Designing a minibinder against a ricin B lectin domain

The starting design was a helical minibinder of 75 residues, and it had no well-defined position on its target, a ricin B lectin domain-containing protein from Actinomycetes. All structures and binding effects described here were computed, and none was measured.

Target sequence: MHPTAGGYDKMAAAWYTALRSVPGSLETTGGATGSALVGAASGRCLDVPGSNTTNGTQPIIWDCSGNANQQWTYTASKQLQALGKCLDAPTGAVAGAKAQIYSCSGQANQQWTLNADGTISSVSSGLCLDVYGAATANNTPVVLWTCTAAANQRWNR

Starting binder sequence: DEEEELVEEIYNLIVMAIFDPELEEEVKKYVREAFKKDPSIRLRFKEYVVRKVEQLPPEQREHILKEIKEILKGV

In silico complex, binder last:
């Protein structure tokens, strides 16, 4: 799609951003009370882009849709699950590592603490889910970074 | 302010490209055209980046400034 000259640059960027996210699916979410994780700085939701369940897929933030790719279930085993996969801090993660989803293993790198200050920290690494660069736009990547409790690391449930 | 919206958009696109190589060339092309169309946008972008990275811990500032330089190499 090619916007008019007056809005071309902004429309092209928005168009590329929108292509990286799948619109709400007709998929039936049979889960219990899966909930959105809403970034405090952005008002946008933790999102599995395109509902892509490939192991290693990095989550993003995206406009909250209520769809299954933005519904996270916190389990008794401290997992955060979406689309049948677990939020995962790659083994050996250091600050800057991509957060990812991965087949659920039950290991500590897929366990998360939902802290009272709003941060979500990895049990294995101690790092926090972080919206990279304090950016707020759709398709901003989510990483693991040293916990600061700044707004880009706080999530409302 | 349309200029502020544009520099914010450029920043966001660069952040996306840092973690998505498929976007890098399109983002570089977009930014190059924006800077060519209005050279003052380059200065406003630099000022915007300073304001954004001041919100980050020092280690993350260093990381993102390095990554922005890499994306904009040749731009």
């Amino acid at each position: 799609m090619h916007p008019t000259a007056g809005g071309y640059d902004k429309m092209a960027a928005a168009w590329y951003t929108a292509l990286r996210s799948v619109p709400g699916s007709l998929e039936t979410t049979g889960g219990a009370t899966g909930s959105a994780l809403v970034g405090a700085a952005s008002g946008r939701c933790l999102d599995v882009p395109g509902s892509n369940t490939t192991n290693g897929t990095q989550p993003i933030i995206w406009d909250c849709s209520g769809n299954a790719n933005q519904q996270w279930t916190y389990t008794a085993s401290k997992q955060l699950q979406a689309l049948g996969k677990c939020l995962d801090a790659p083994t050996g993660a250091v600050a800057g590592a991509k957060a990812q989803i991965y087949s659920c293993s039950g290991q500590a790198n897929q366990q998360w603490t939902l802290n009272a200050d709003g941060t979500i920290s990895s049990v294995s690494s101690g790092l926090c889910l972080d919206v990279y660069g304090a950016a707020t736009a759709n398709n901003t990547p989510v990483v693991l970074w040293t916990c600061t409790a700044a707004a880009n690391q706080r999530w409302n449930r | 302010d349309e200029e502020e919206e544009l520099v914010e958009e450029i920043y966001n696109l660069i952040v996306m490209a840092i973690f998505d190589p498929e976007l890098e060339e399109e983002v570089k092309k977009y930014v190059r055209e924006a800077f060519k169309k209005d050279p003052s946008i380059r200065l406003r972008f630099k000022e915007y980046v300073v304001r954004k990275v001041e919100q980050l811990p020092p280690e993350q500032r260093e990381h993102i400034l390095k990554e922005i330089k890499e994306i904009l190499k040749g731009v």

Each candidate was made from the baseline, the best design up to that point, and compared with it. Mutations always refer to the binder.

The first candidate carried E9L in helix 1, and the mutation was predicted to be neutral. Trading a charged side chain for a hydrophobic one left the binder as uncertainly placed as before, and the starting design remained the baseline.

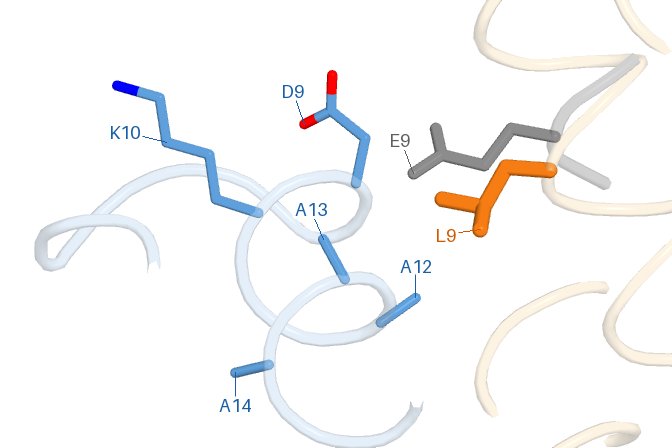
E9L near target residues D9, K10, A12, A13 and A14, with the old side chain in gray, the new one in orange and the target's residues in blue. In every panel, a dashed line is a polar contact in that particular model; the description keeps to bonds found in a majority of the models.

Y11M and N12Y, made together in helix 1, were predicted to be deleterious. The pair removed an aromatic ring from one position and added one at the next. With no reliable placement before or after, contacts could not explain the result. Neither mutation was kept.

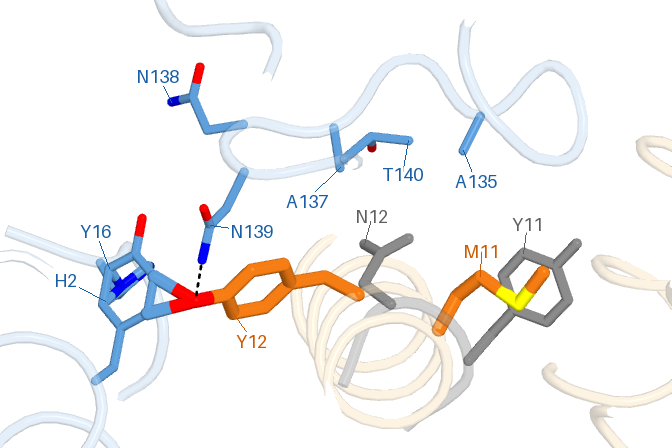
Y11M and N12Y with nearby target residues, including Y16, A135, A137 and N139.

With L56F, in the loop between helices 3 and 4, the binder was predicted to bind more tightly. It now took up a defined position, with F56 resting against the target's G133 and A134. These small loop residues leave their backbone accessible, and a flat ring probably covered it better than a branched leucine could. This candidate became the baseline.

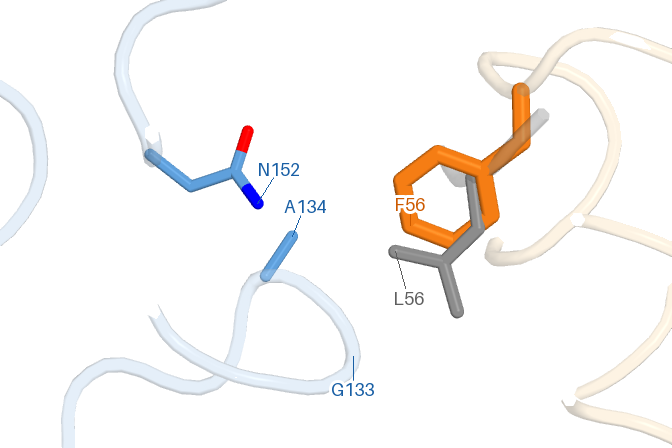
L56F beside target residues G133, A134 and N152.

The next candidate combined D38N, in a loop, with H63Q, in helix 4, and was predicted to bind worse. D38 had made no lasting contact, whereas H63 had hydrogen-bonded to the target's Y132 and packed against both Y132 and W145. The candidate lost its defined placement and was discarded. The histidine was the likelier cause, although this pair alone could not establish that.

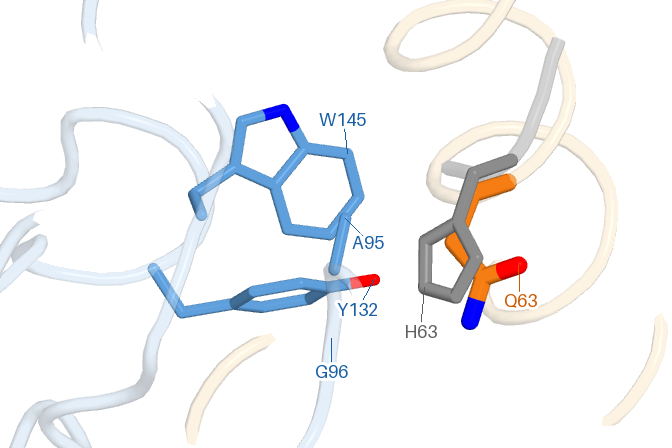
H63Q with target residues A95, G96, Y132 and W145.

E2A, at the start of helix 1, made no appreciable difference to predicted binding. The glutamate had only grazed the target's P3, and the alanine made no consistent contact, so there was apparently little to lose. The baseline stood.

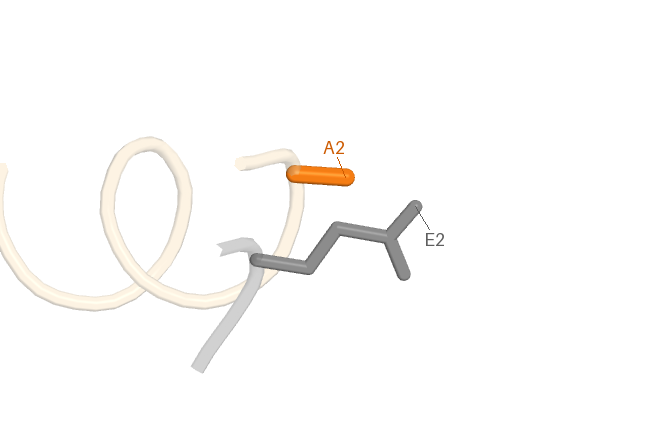
E2A, with no target residue close enough to be drawn.

L13E, further along helix 1, was predicted to be neutral. The leucine had lain against the target's Y8, while the glutamate just brushed T4 and the binder shifted its position. That hydrophobic contact thus seemed dispensable in this baseline, which was retained.

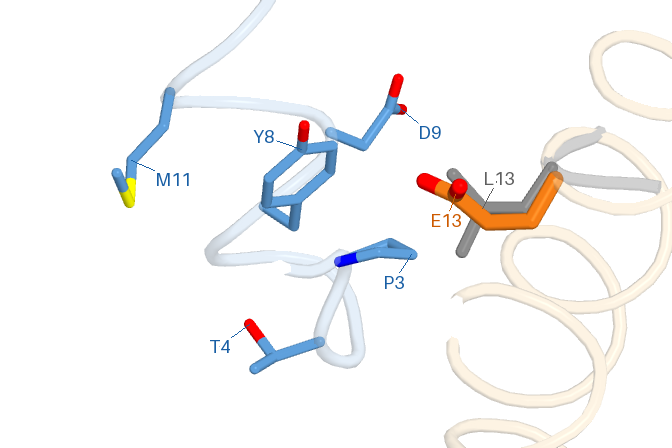
L13E near target residues P3, T4, Y8, D9 and M11.

A candidate with E2Y and V15W, both in helix 1, was predicted to bind far more weakly. E2 had been peripheral, but V15 had nestled among the target's Y132, A135 and P141. A tryptophan may have been too large for the space that valine occupied, though the two mutations were not separated. The binder could no longer be placed reliably, and the pair was dropped.

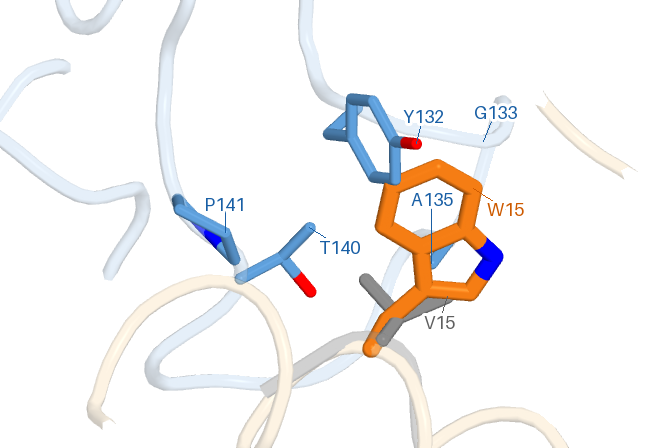
V15W, laid onto the earlier design's pose, among target residues Y132, G133, A135, T140 and P141.

F56L and P57L together were predicted to be deleterious. The first undid the earlier gain, removing the ring from the target's G133 and A134. The second replaced a proline that had touched the target's T148 and may have stiffened the binder's loop. The placement became uncertain again, as the reversion alone might have explained, and the baseline was unchanged.

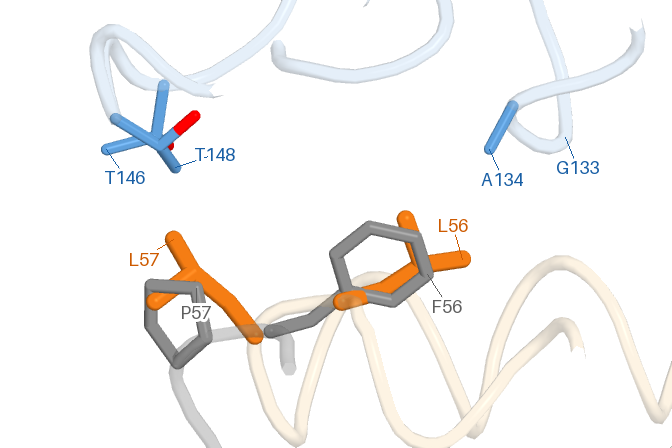
F56L and P57L with target residues G133, A134, T146 and T148.

E9K left predicted binding about the same. The glutamate had skimmed the target's T4 and Y8, and the lysine packed against Y8. Neither this added contact nor the reversal of charge brought a clear benefit, so the mutation was not carried forward.

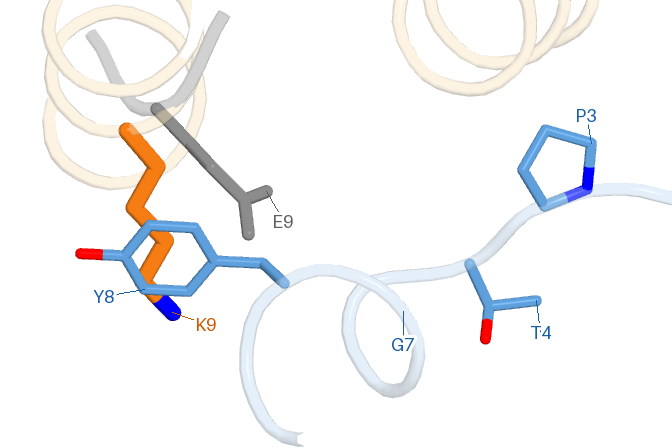
E9K beside target residues P3, T4, G7 and Y8.

H63Q was then tested alone, and the candidate was predicted to bind more weakly. The binder again lost its defined position, showing that this mutation sufficed without D38N. Glutamine can form hydrogen bonds, but it lacks the compact ring with which histidine had met the target's Y132 and W145. Shape as well as polarity probably mattered, and H63 stayed.

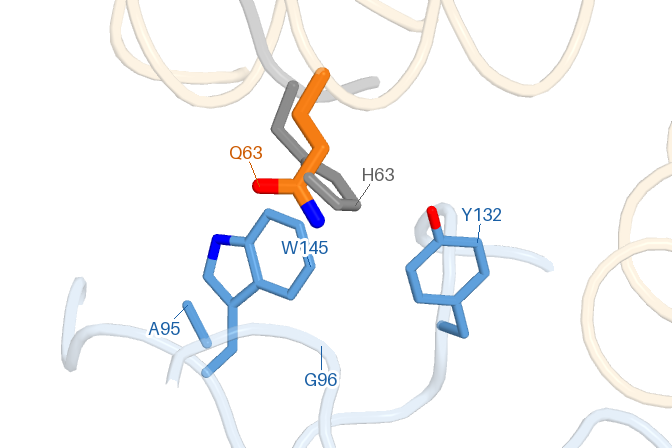
H63Q alone, with target residues A95, G96, Y132 and W145.

The helix 1 mutation E5K was predicted to be neutral. E5 had made only a glancing contact with the target's H2, and K5 made none that persisted. This position appeared to lie outside the working interface, and the baseline was kept.

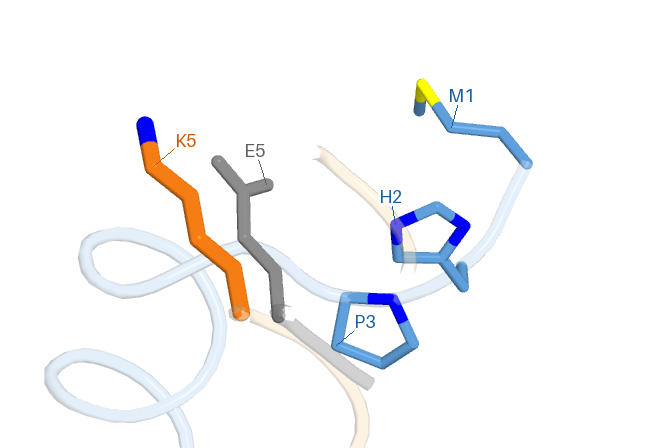
E5K near target residues M1, H2 and P3.

K52W in helix 3, combined with H63W, was predicted to be strongly deleterious. K52 had packed against the target's A134 and hydrogen-bonded to its backbone, while H63 had engaged Y132 and W145. Two bulky indoles were unlikely to reproduce the geometry of these polar contacts, and no dependable placement remained. The loss could not be divided between the mutations, and both were rejected.

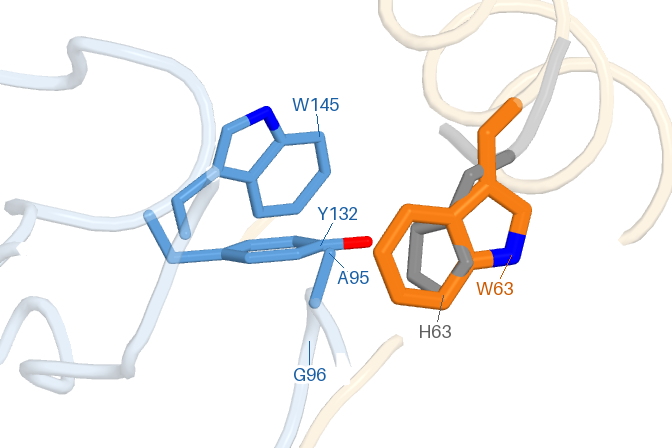
H63W with target residues A95, G96, Y132 and W145.

The candidate bearing Q60Y and I64F, both in helix 4, was predicted to bind better. Q60 had packed against the target's W145 and hydrogen-bonded to it. Y60 instead packed against D130, Y132 and W145, forming hydrogen bonds to D130 and the backbone of G133. Tyrosine plausibly suited this patch because it offered a ring to the aromatic residues and a hydroxyl to the polar groups.

At position 64, isoleucine had touched the target's Y132, and phenylalanine reached G133 as well. The binder shifted, and its K52 ceased to pack against A134. Neither mutation could be credited alone, and both entered the new baseline.

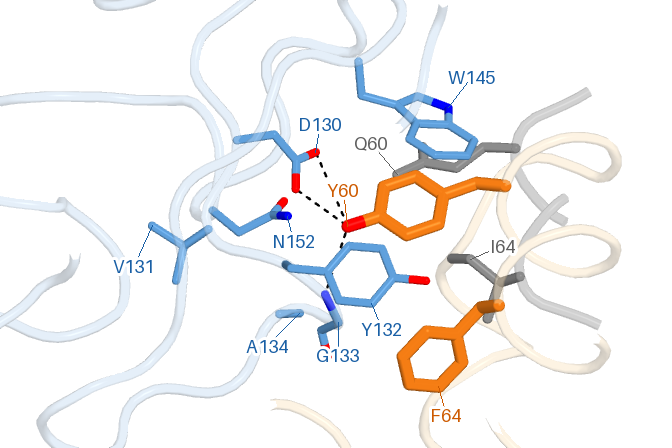
Q60Y and I64F with nearby target residues, including D130, Y132, G133 and W145.

F56Q was predicted to weaken binding greatly. A flexible, polar side chain replaced the ring on the target's G133 and A134, and the binder's position became uncertain despite the changes in helix 4. Together with the leucine results, this suggested that the site called for a broad, flat, nonpolar surface. F56 was retained.

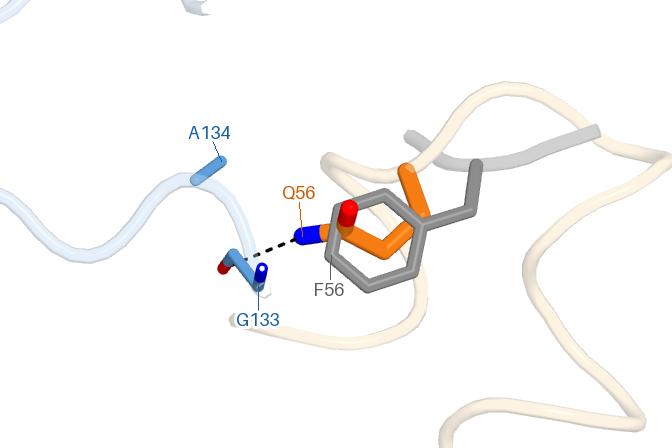
F56Q beside target residues G133 and A134.

With P57Y, the binder was predicted to bind far worse. The proline had rested against the target's T148, and the tyrosine candidate had no reliable placement. The larger residue may have crowded the target, or the loss of proline may have loosened the loop that presented F56. The baseline did not change.

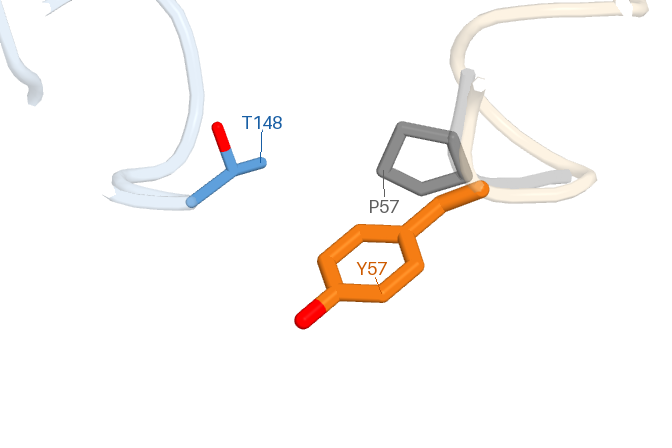
P57Y, laid onto the earlier design's pose, beside target residue T148.

E2Y and M16I, both in helix 1, were together predicted to be beneficial. Y2 packed against the target's T4, where the glutamate had lacked a regular partner. I16 kept the contact that methionine had made with the target's N139, and the binder's V15 gained one with A135. The added ring or the less flexible isoleucine might have helped seat the helix, but their effects were not separated. Both were carried forward. The tolerance of Y2 here also pointed to V15W as the likelier cause of the earlier large loss.

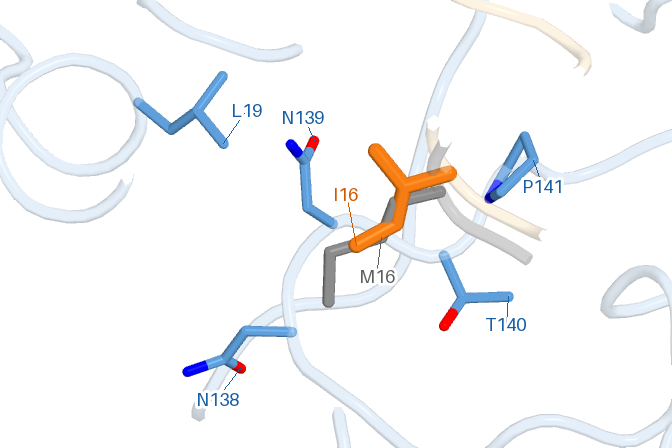
M16I near target residues L19, N138, N139, T140 and P141.

The F64V candidate was predicted to bind more tightly. Valine in helix 4 kept the contact with the target's Y132 but gave up the one with G133. Meanwhile, the binder's Y11 and Y60 came to pack against G133, and K52 packed against A134 again. The smaller side chain probably let its neighbors settle onto this target loop, an example of a local contact being traded for a better overall fit. F64V was kept.

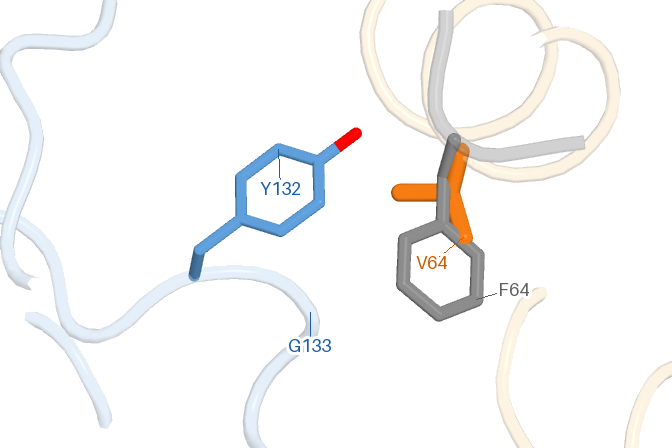
F64V beside target residues Y132 and G133.

This last candidate was the best design overall. It differed from the start by E2Y, M16I, L56F, Q60Y and I64V, was predicted to bind far better, and had a confidently modelled interface.

Final binder sequence: DYEEELVEEIYNLIVIAIFDPELEEEVKKYVREAFKKDPSIRLRFKEYVVRKVEQFPPEYREHVLKEIKEILKGV

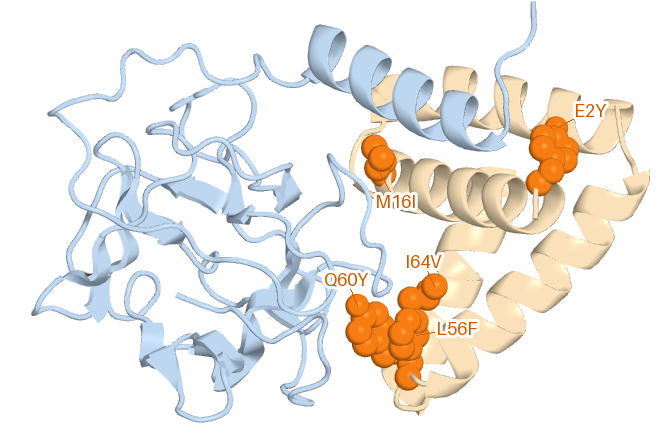
The whole final complex, with the target in pale blue, the binder in pale orange and the side chains that differ from the start as orange spheres.

Against this target, the predictions favored a binder that closely surrounded the loop from Y132 to A135 and covered the neighboring W145. The best-supported binder choices were a flat aromatic ring at 56 against G133 and A134, proline at 57 against T148, histidine at 63 against Y132 and W145, and a small hydrophobic residue at 64 against Y132. Tyrosine at 60, reaching the target's D130, a compact valine at 15 and lysine at 52 also appeared well suited, although they were changed only in pairs.

In the final model, the binder's helix 1 extended the interface, with Y2 on the target's A5 and Y8, I16 on Y16 and N139, and Y11 hydrogen-bonded to the backbone of G133. The binder's F19 lay among the target's Q58, K98, Y132, P141 and V143, and its D20 formed a salt bridge with the target's R20, but neither position was varied.

The predictions gave little reason to adjust charge at binder positions 2, 5, 9 or 13. They argued against leucine or glutamine at 56, glutamine at 63, tyrosine at 57 and, less directly, tryptophan at 15, 52 or 63. Aromatic rings were favored where they could lie against the target, and smaller side chains where bulk seemed to hold their neighbors away from it.